Researcher: The target is a bacterial fluoroacetyl-CoA-specific thioesterase-like domain-containing protein, possibly just one domain of it, and the binder is a 64-residue minibinder.

Target sequence: MLKEGMSLTLEKIVNENETAAKIASGALNVFATPILIAFMENASFELVQKELPAGETTVGISVDIKHLKANLVGDKIKCVSVLEKIDGKKLDFSVKVYHGDTLVGEGKHGRFIVNEEKFLSKLKG

Starting binder sequence: DPELDRLYRMYVLFRALLRRVTRALAPVAGTDDYIAEVRSRAAPDPADPSKVRASLTYRIRRRQ

A model of the two together, with the target as the first chain:
């Protein structure tokens, strides 16, 4: 059962395919901001997914984040996601990403609970 | 189902805005001072809840 205050920490190592250079065609070889956002989204998704009934999932609808520090390939980073508010089917998360004790990024993320099959049917129609 | 259709449109718009952030940030060659702020959301239009409104704001700043 979903409960405000639930949290999850995900860890990963920055991959060479996740750099600004790889996705931005010529930027520096540092962890890309869009991938930082995807990591925050993934942590928030995983935090709540196991508590949802079968057939339900969540989709992202907002972000409000700051990317504060660069990371290199090989850096070990972690994302702490906290479910801050439940408003019907809307879920609000706070997200923080660290490299060791250093804050790399932080902000807020919004997701909405949907029926997976019904939501995917919109792609067919 | 109007609620599902609205959620789908919100999701699609949010994803499209995030793709624009990726392209907008792509040209920035960064150092350890790379800082970005990104705010992207899609929501029902407050003036007409049958419609969806989306907004994107991003800012690139060097860290102190």
């Amino acid at each position: 059962m979903l409960k405000e205050g639930m949290s999850l920490t995900l860890e990963k190592i920055v991959n060479e395919n996740e750099t600004a250079a790889k996705i931005a065609s010529g930027a520096l070889n540092v962890f890309a901001t869009p991938i930082l956002i995807a990591f925050m989204e993934n942590a928030s998704f995983e935090l709540v997914q196991k508590e949802l009934p079968a057939g339900e999932t969540t989709v992202g609808i907002s972000v409000d984040i700051k990317h504060l520090k660069a990371n290199l390939v090989g850096d070990k980073i972690k994302c702490v996601s906290v479910l801050e508010k439940i408003d019907g089917k809307k879920l609000d998360f706070s997200v923080k990403v660290y490299h060791g004790d250093t804050l790399v990024g932080e902000g807020k993320h919004g997701r909405f609970i949907v029926n997976e099959e019904k939501f995917l049917s919109k792609l067919k129609g | 189902d109007p609620e599902l259709d609205r959620l789908y449109r919100m999701y699609v718009l949010f994803r499209a805005l995030l793709r624009r952030v990726t392209r907008a940030l792509a040209p920035v060659a960064g150092t350890d001072d790379y800082i970005a702020e990104v705010r992207s959301r899609a929501a029902p239009d407050p003036a007409d809840p049958s419609k969806v409104r989306a907004s994107l704001t991003y800012r690139i700043r060097r860290r102190q």

Where do they meet?

Modeller: The binder's first strand pairs with the target strand running from I61 to H67. Its first helix lies across that strand and reaches helical target residues, including I37, E41, F119 and K122. All the structures and binding effects here come from computation, not measurement.

Researcher: What does A36->I do in the binder's first strand?

Modeller: It is predicted to bind better than the starting design. Both alanine and isoleucine make a backbone hydrogen bond with target H67, so the contacts don't explain the gain. Isoleucine's preference for strands may help hold the pairing in shape. This variant becomes the parent sequence, on which further changes are made.

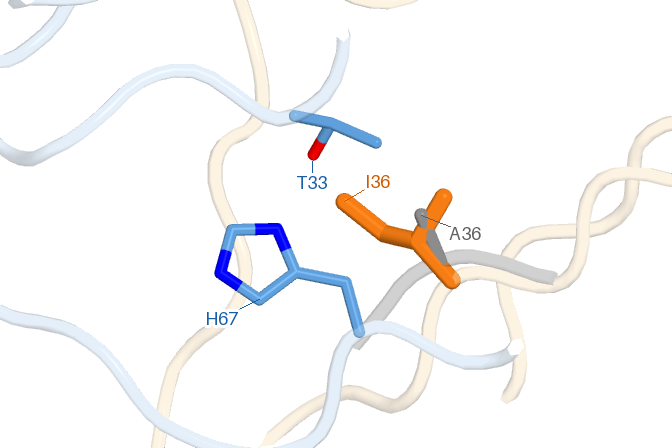
A36->I beside target T33 and H67, with the old side chain gray, the new one orange and target residues blue. Throughout, dashed lines are the polar contacts of just the one model drawn; some don't hold up in repeat predictions, and the text doesn't count them.

Researcher: How about Y8->F, in the first helix?

Modeller: That is predicted to be neutral. Phenylalanine rests against target F119, K122 and L123 just as tyrosine does, which suggests the hydroxyl contributes little. The parent sequence stays as it is.

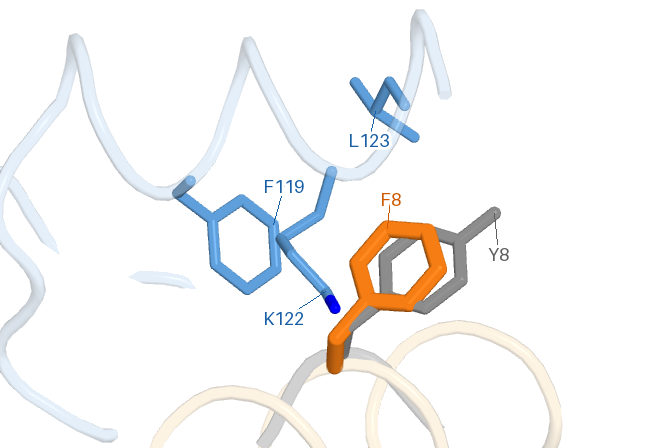
Y8->F with target F119, K122 and L123.

Researcher: And L4->M, near the beginning of that helix?

Modeller: Predicted binding is about the same. Leucine touches target K118 and K122, while the more flexible methionine touches F119 and K122. This looks like an even trade of nonpolar contacts, and leucine stays.

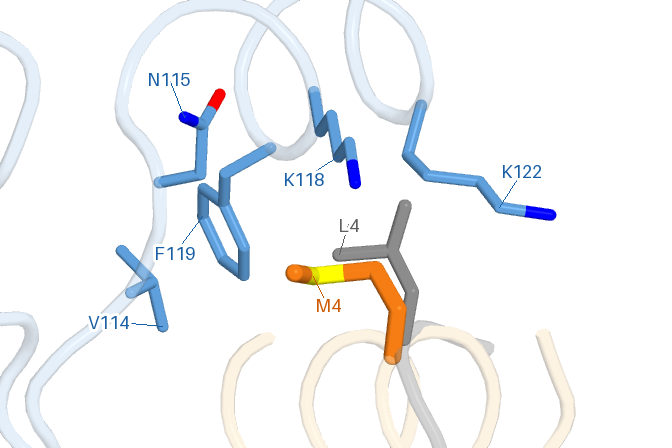
L4->M near target V114, N115, K118, F119 and K122.

Researcher: What about L4->I?

Modeller: There is no predicted gain or loss. Isoleucine branches closer to the backbone but keeps leucine's contacts with target K118 and K122. Binder D1 also forms a salt bridge with target K118, to no apparent benefit, and the change is not kept.

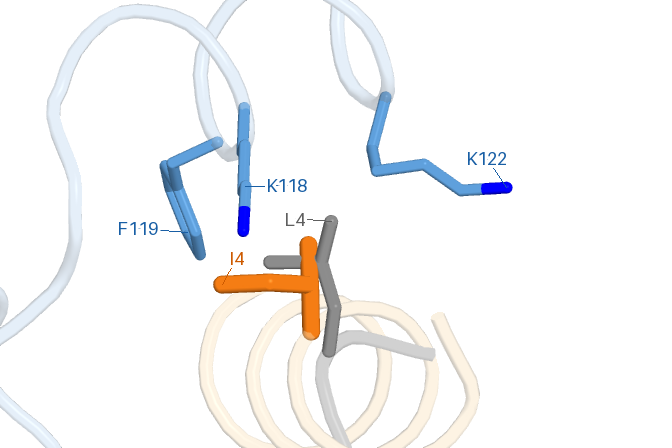
L4->I with target K118, F119 and K122.

Researcher: What happens with A29->F, in the loop between the binder's helix and first strand?

Modeller: The change is computed to be neutral. Alanine contacts target V30, whereas the ring lies against A20, A32, T33 and P34. Covering more surface need not help, perhaps because fitting a bulky group into the loop has its own cost. The parent sequence keeps alanine.

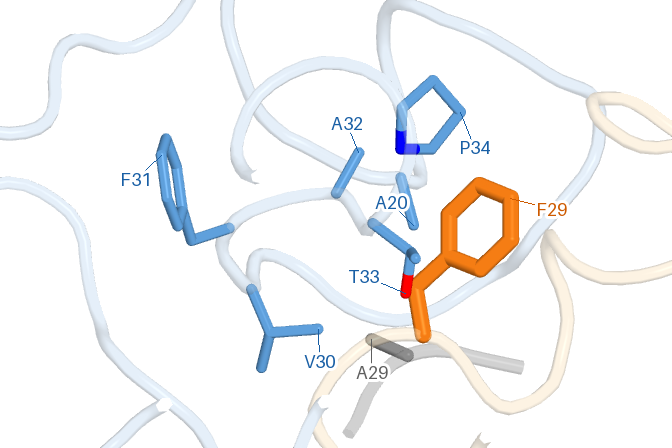
A29->F among target A20, V30, F31, A32, T33 and P34.

Researcher: Back in the helix, how does L4->F fare?

Modeller: It is predicted to bind about as well as the parent sequence. Phenylalanine keeps target K118 and K122 as neighbors and adds F119, and binder D1 again pairs with target K118. Position 4 seems to accept nonpolar side chains of quite different shapes, so L4 remains.

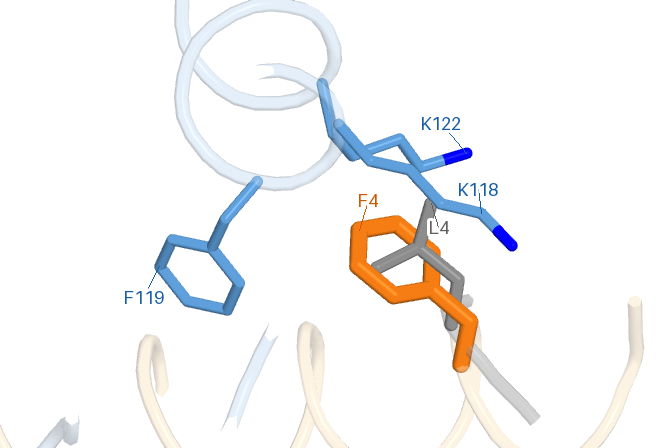
L4->F with target K118, F119 and K122.

Researcher: What does D32->T do in the binder's loop?

Modeller: Its predicted effect is neutral. Aspartate forms a salt bridge with target K69, while the uncharged threonine only grazes A70. The bridge may be worth little because water competes for both charges. The change is not carried forward.

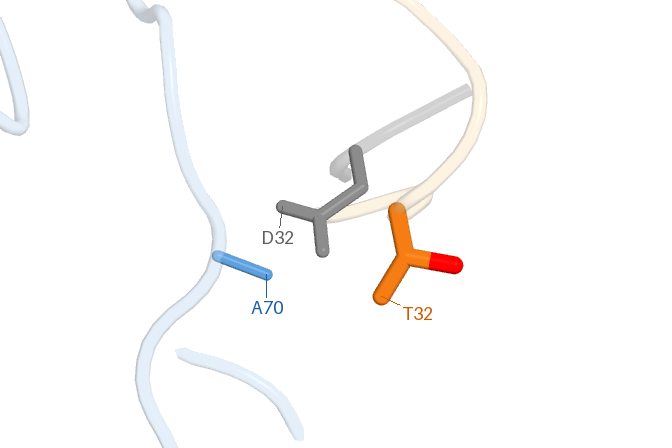
D32->T near target A70, with the old binder laid onto the new pose.

Researcher: And R15->L, midway along the helix?

Modeller: That variant is predicted to bind worse. Arginine forms a salt bridge with target E41, but leucine, shorter and uncharged, finds no lasting contact with the target. Binder L18 also loses its contact with target I37. This charge pair may therefore help seat the surrounding helix, and R15 stays.

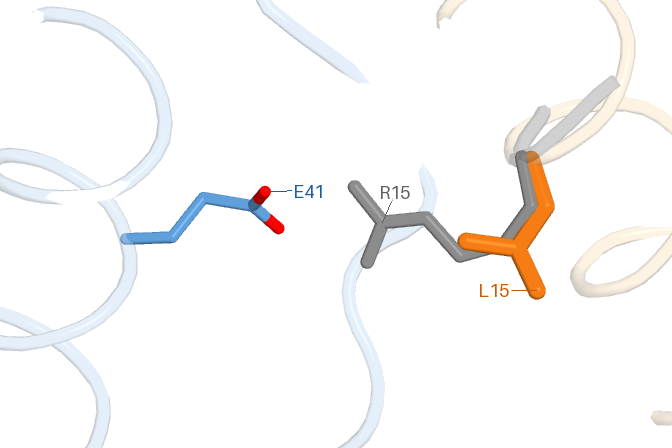
R15->L with target E41.

Researcher: Farther along the helix, what comes of T22->G?

Modeller: Predicted binding is essentially unchanged. Threonine sits against target P34, and glycine, with no side chain, only skims I23 and P34. The threonine contact appears dispensable, but removing it offers no advantage, so the parent sequence keeps T22.

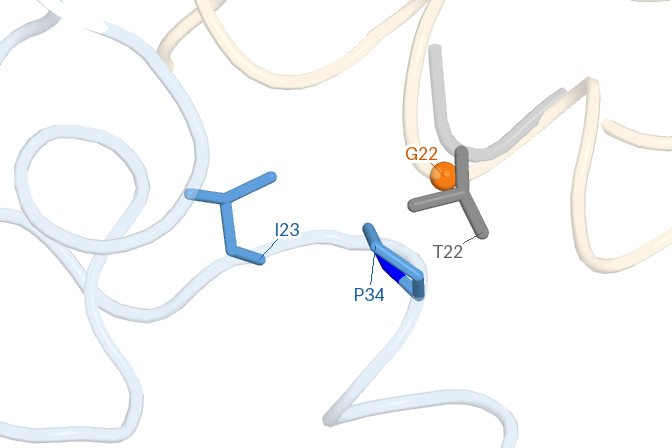
T22->G near target I23 and P34.

Researcher: What about S40->A, in the first strand?

Modeller: It gives a large predicted gain. Serine and alanine make the same backbone hydrogen bond with target V63, so the contacts alone don't account for it. One possibility is that serine's hydroxyl loses its water on binding without finding a good partner, a cost that alanine's methyl group avoids. A40 joins I36 in the parent sequence.

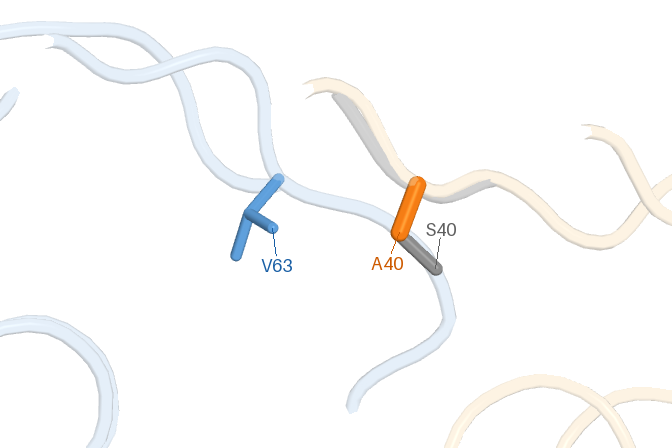
S40->A beside target V63.

Researcher: On that background, what does Y8->V do in the helix?

Modeller: It is predicted to be beneficial. Valine keeps tyrosine's contacts with target F119, K122 and L123. Elsewhere, binder Y11 now reaches target L123, and binder A26 meets target I23. Since phenylalanine is neutral on the earlier parent sequence, the gain may come from removing the ring's bulk and letting the helix settle differently. V8 is carried forward.

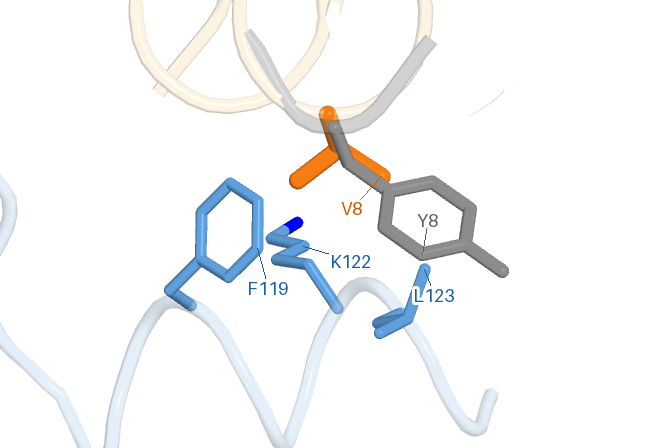
Y8->V with target F119, K122 and L123.

Researcher: How does L18->F fare, also in the helix?

Modeller: It is computed to be unfavorable. In this parent sequence, leucine only brushes target I37, E41 and V63. Phenylalanine makes fuller contact with P34 and I37, but binder A29 loses its contact with target V30. The ring may be bulky enough to disturb the fit of the loop. Leucine stays.

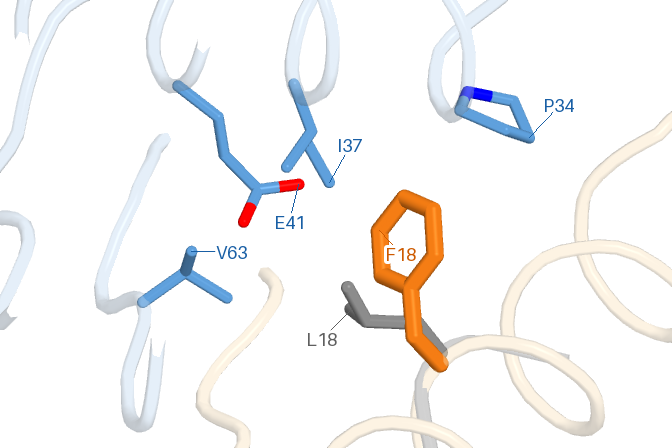
L18->F among target P34, I37, E41 and V63.

Researcher: And A29->T in the loop?

Modeller: It is predicted to bind neither better nor worse. Threonine keeps alanine's contact with target V30 and adds hydrogen bonds to target H67 and the backbone of F31. Binder V28 also gains a backbone hydrogen bond with target T33. These bonds may merely repay the cost of displacing water, and the change is left out.

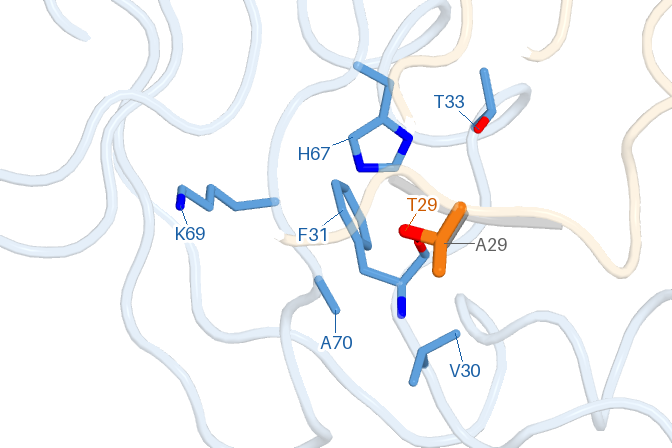
A29->T near target V30, F31, T33, H67, K69 and A70.

Researcher: What happens with R39->F, in the first strand?

Modeller: The prediction is neutral. Arginine lies against target D64 and forms a salt bridge with it, while phenylalanine keeps the contact without the charge pairing. The bridge from binder D32 to target K69 also disappears. Neither bridge seems essential, though the parent sequence retains R39.

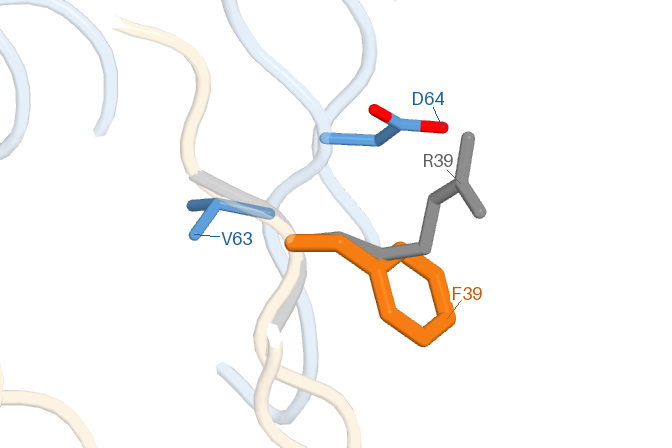
R39->F beside target V63 and D64.

Researcher: What does G30->P do in the loop?

Modeller: That change is computed to be favorable. Glycine makes a backbone hydrogen bond with target A70, whereas proline nestles against H67, L68 and K69. Binder L18 gains a firmer contact with target I37. Meanwhile, binder M10 parts from target F112, binder A29 from target V30, and binder D32 loses its bridge to target K69. Proline's new contacts and a stiffer loop plausibly outweigh those losses. P30 enters the parent sequence.

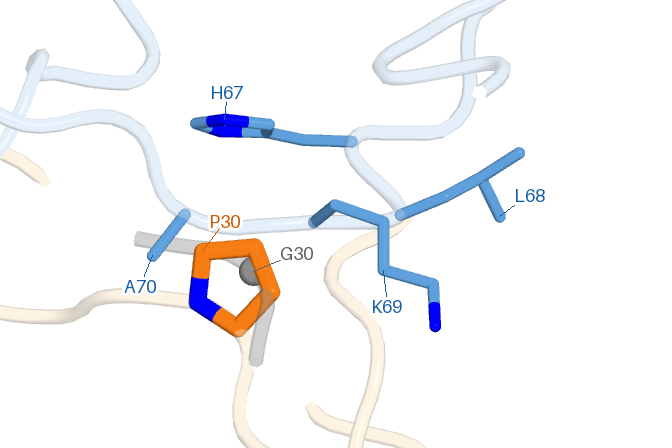
G30->P with target H67, L68, K69 and A70.

Researcher: And L18->I, back in the helix?

Modeller: It is predicted to be neutral. Leucine now rests on target I37, while isoleucine makes only glancing contact with I37 and V63. Together with the phenylalanine result, this suggests the position tolerates a different shape more readily than extra bulk. L18 stays.

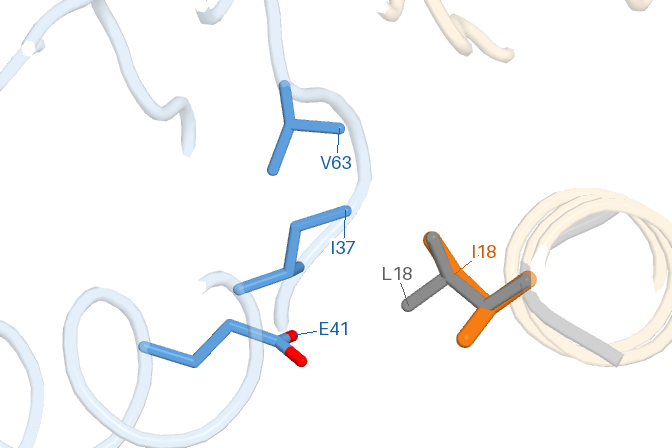
L18->I near target I37, E41 and V63.

Researcher: Which design comes out best overall?

Modeller: The one carrying Y8->V + G30->P + A36->I + S40->A. It is predicted to bind far better than the starting design, and its interface is modelled with confidence.

Its sequence is: DPELDRLVRMYVLFRALLRRVTRALAPVAPTDDYIIEVRARAAPDPADPSKVRASLTYRIRRRQ

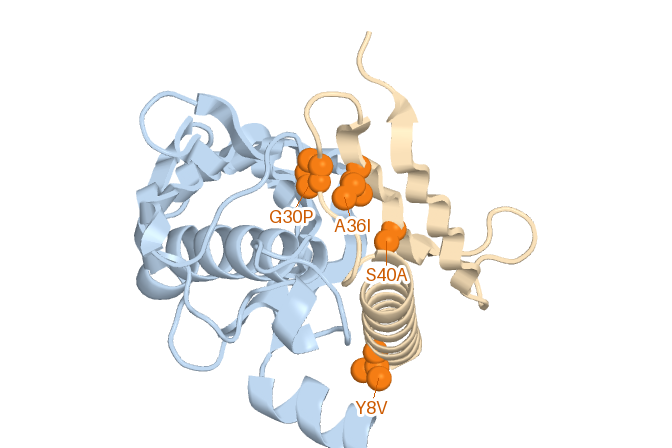
The whole final complex, with the target pale blue, the binder pale orange and the side chains that differ from the start as orange spheres.

Researcher: So what does this target want from a binder?

Modeller: The predictions favor a strand that pairs backbone to backbone with the target, joining binder positions 36, 38, 40 and 42 to target H67, I65, V63 and I61. They prefer strand-forming isoleucine over alanine at 36 and, most strongly, small nonpolar alanine over serine at 40. In the preceding loop, they favor proline at 30, against target H67 to K69.

Along the binder's helix, they favor a largely nonpolar face, with compact valine at 8 against target F119, K122 and L123, and a leucine-sized side chain at 18 near target I37. Several hydrophobic residues serve equally at 4. Arginine at 15 supplies a positive charge opposite target E41. Binder L7, M10, Y11 and F14 also line the modelled interface, though no variant tests them.

The predictions argue against trading that arginine for leucine, or placing an aromatic ring at 18. They also give no reason to add contacts for their own sake, since neither a ring nor extra hydrogen bonds at binder position 29 improves predicted binding.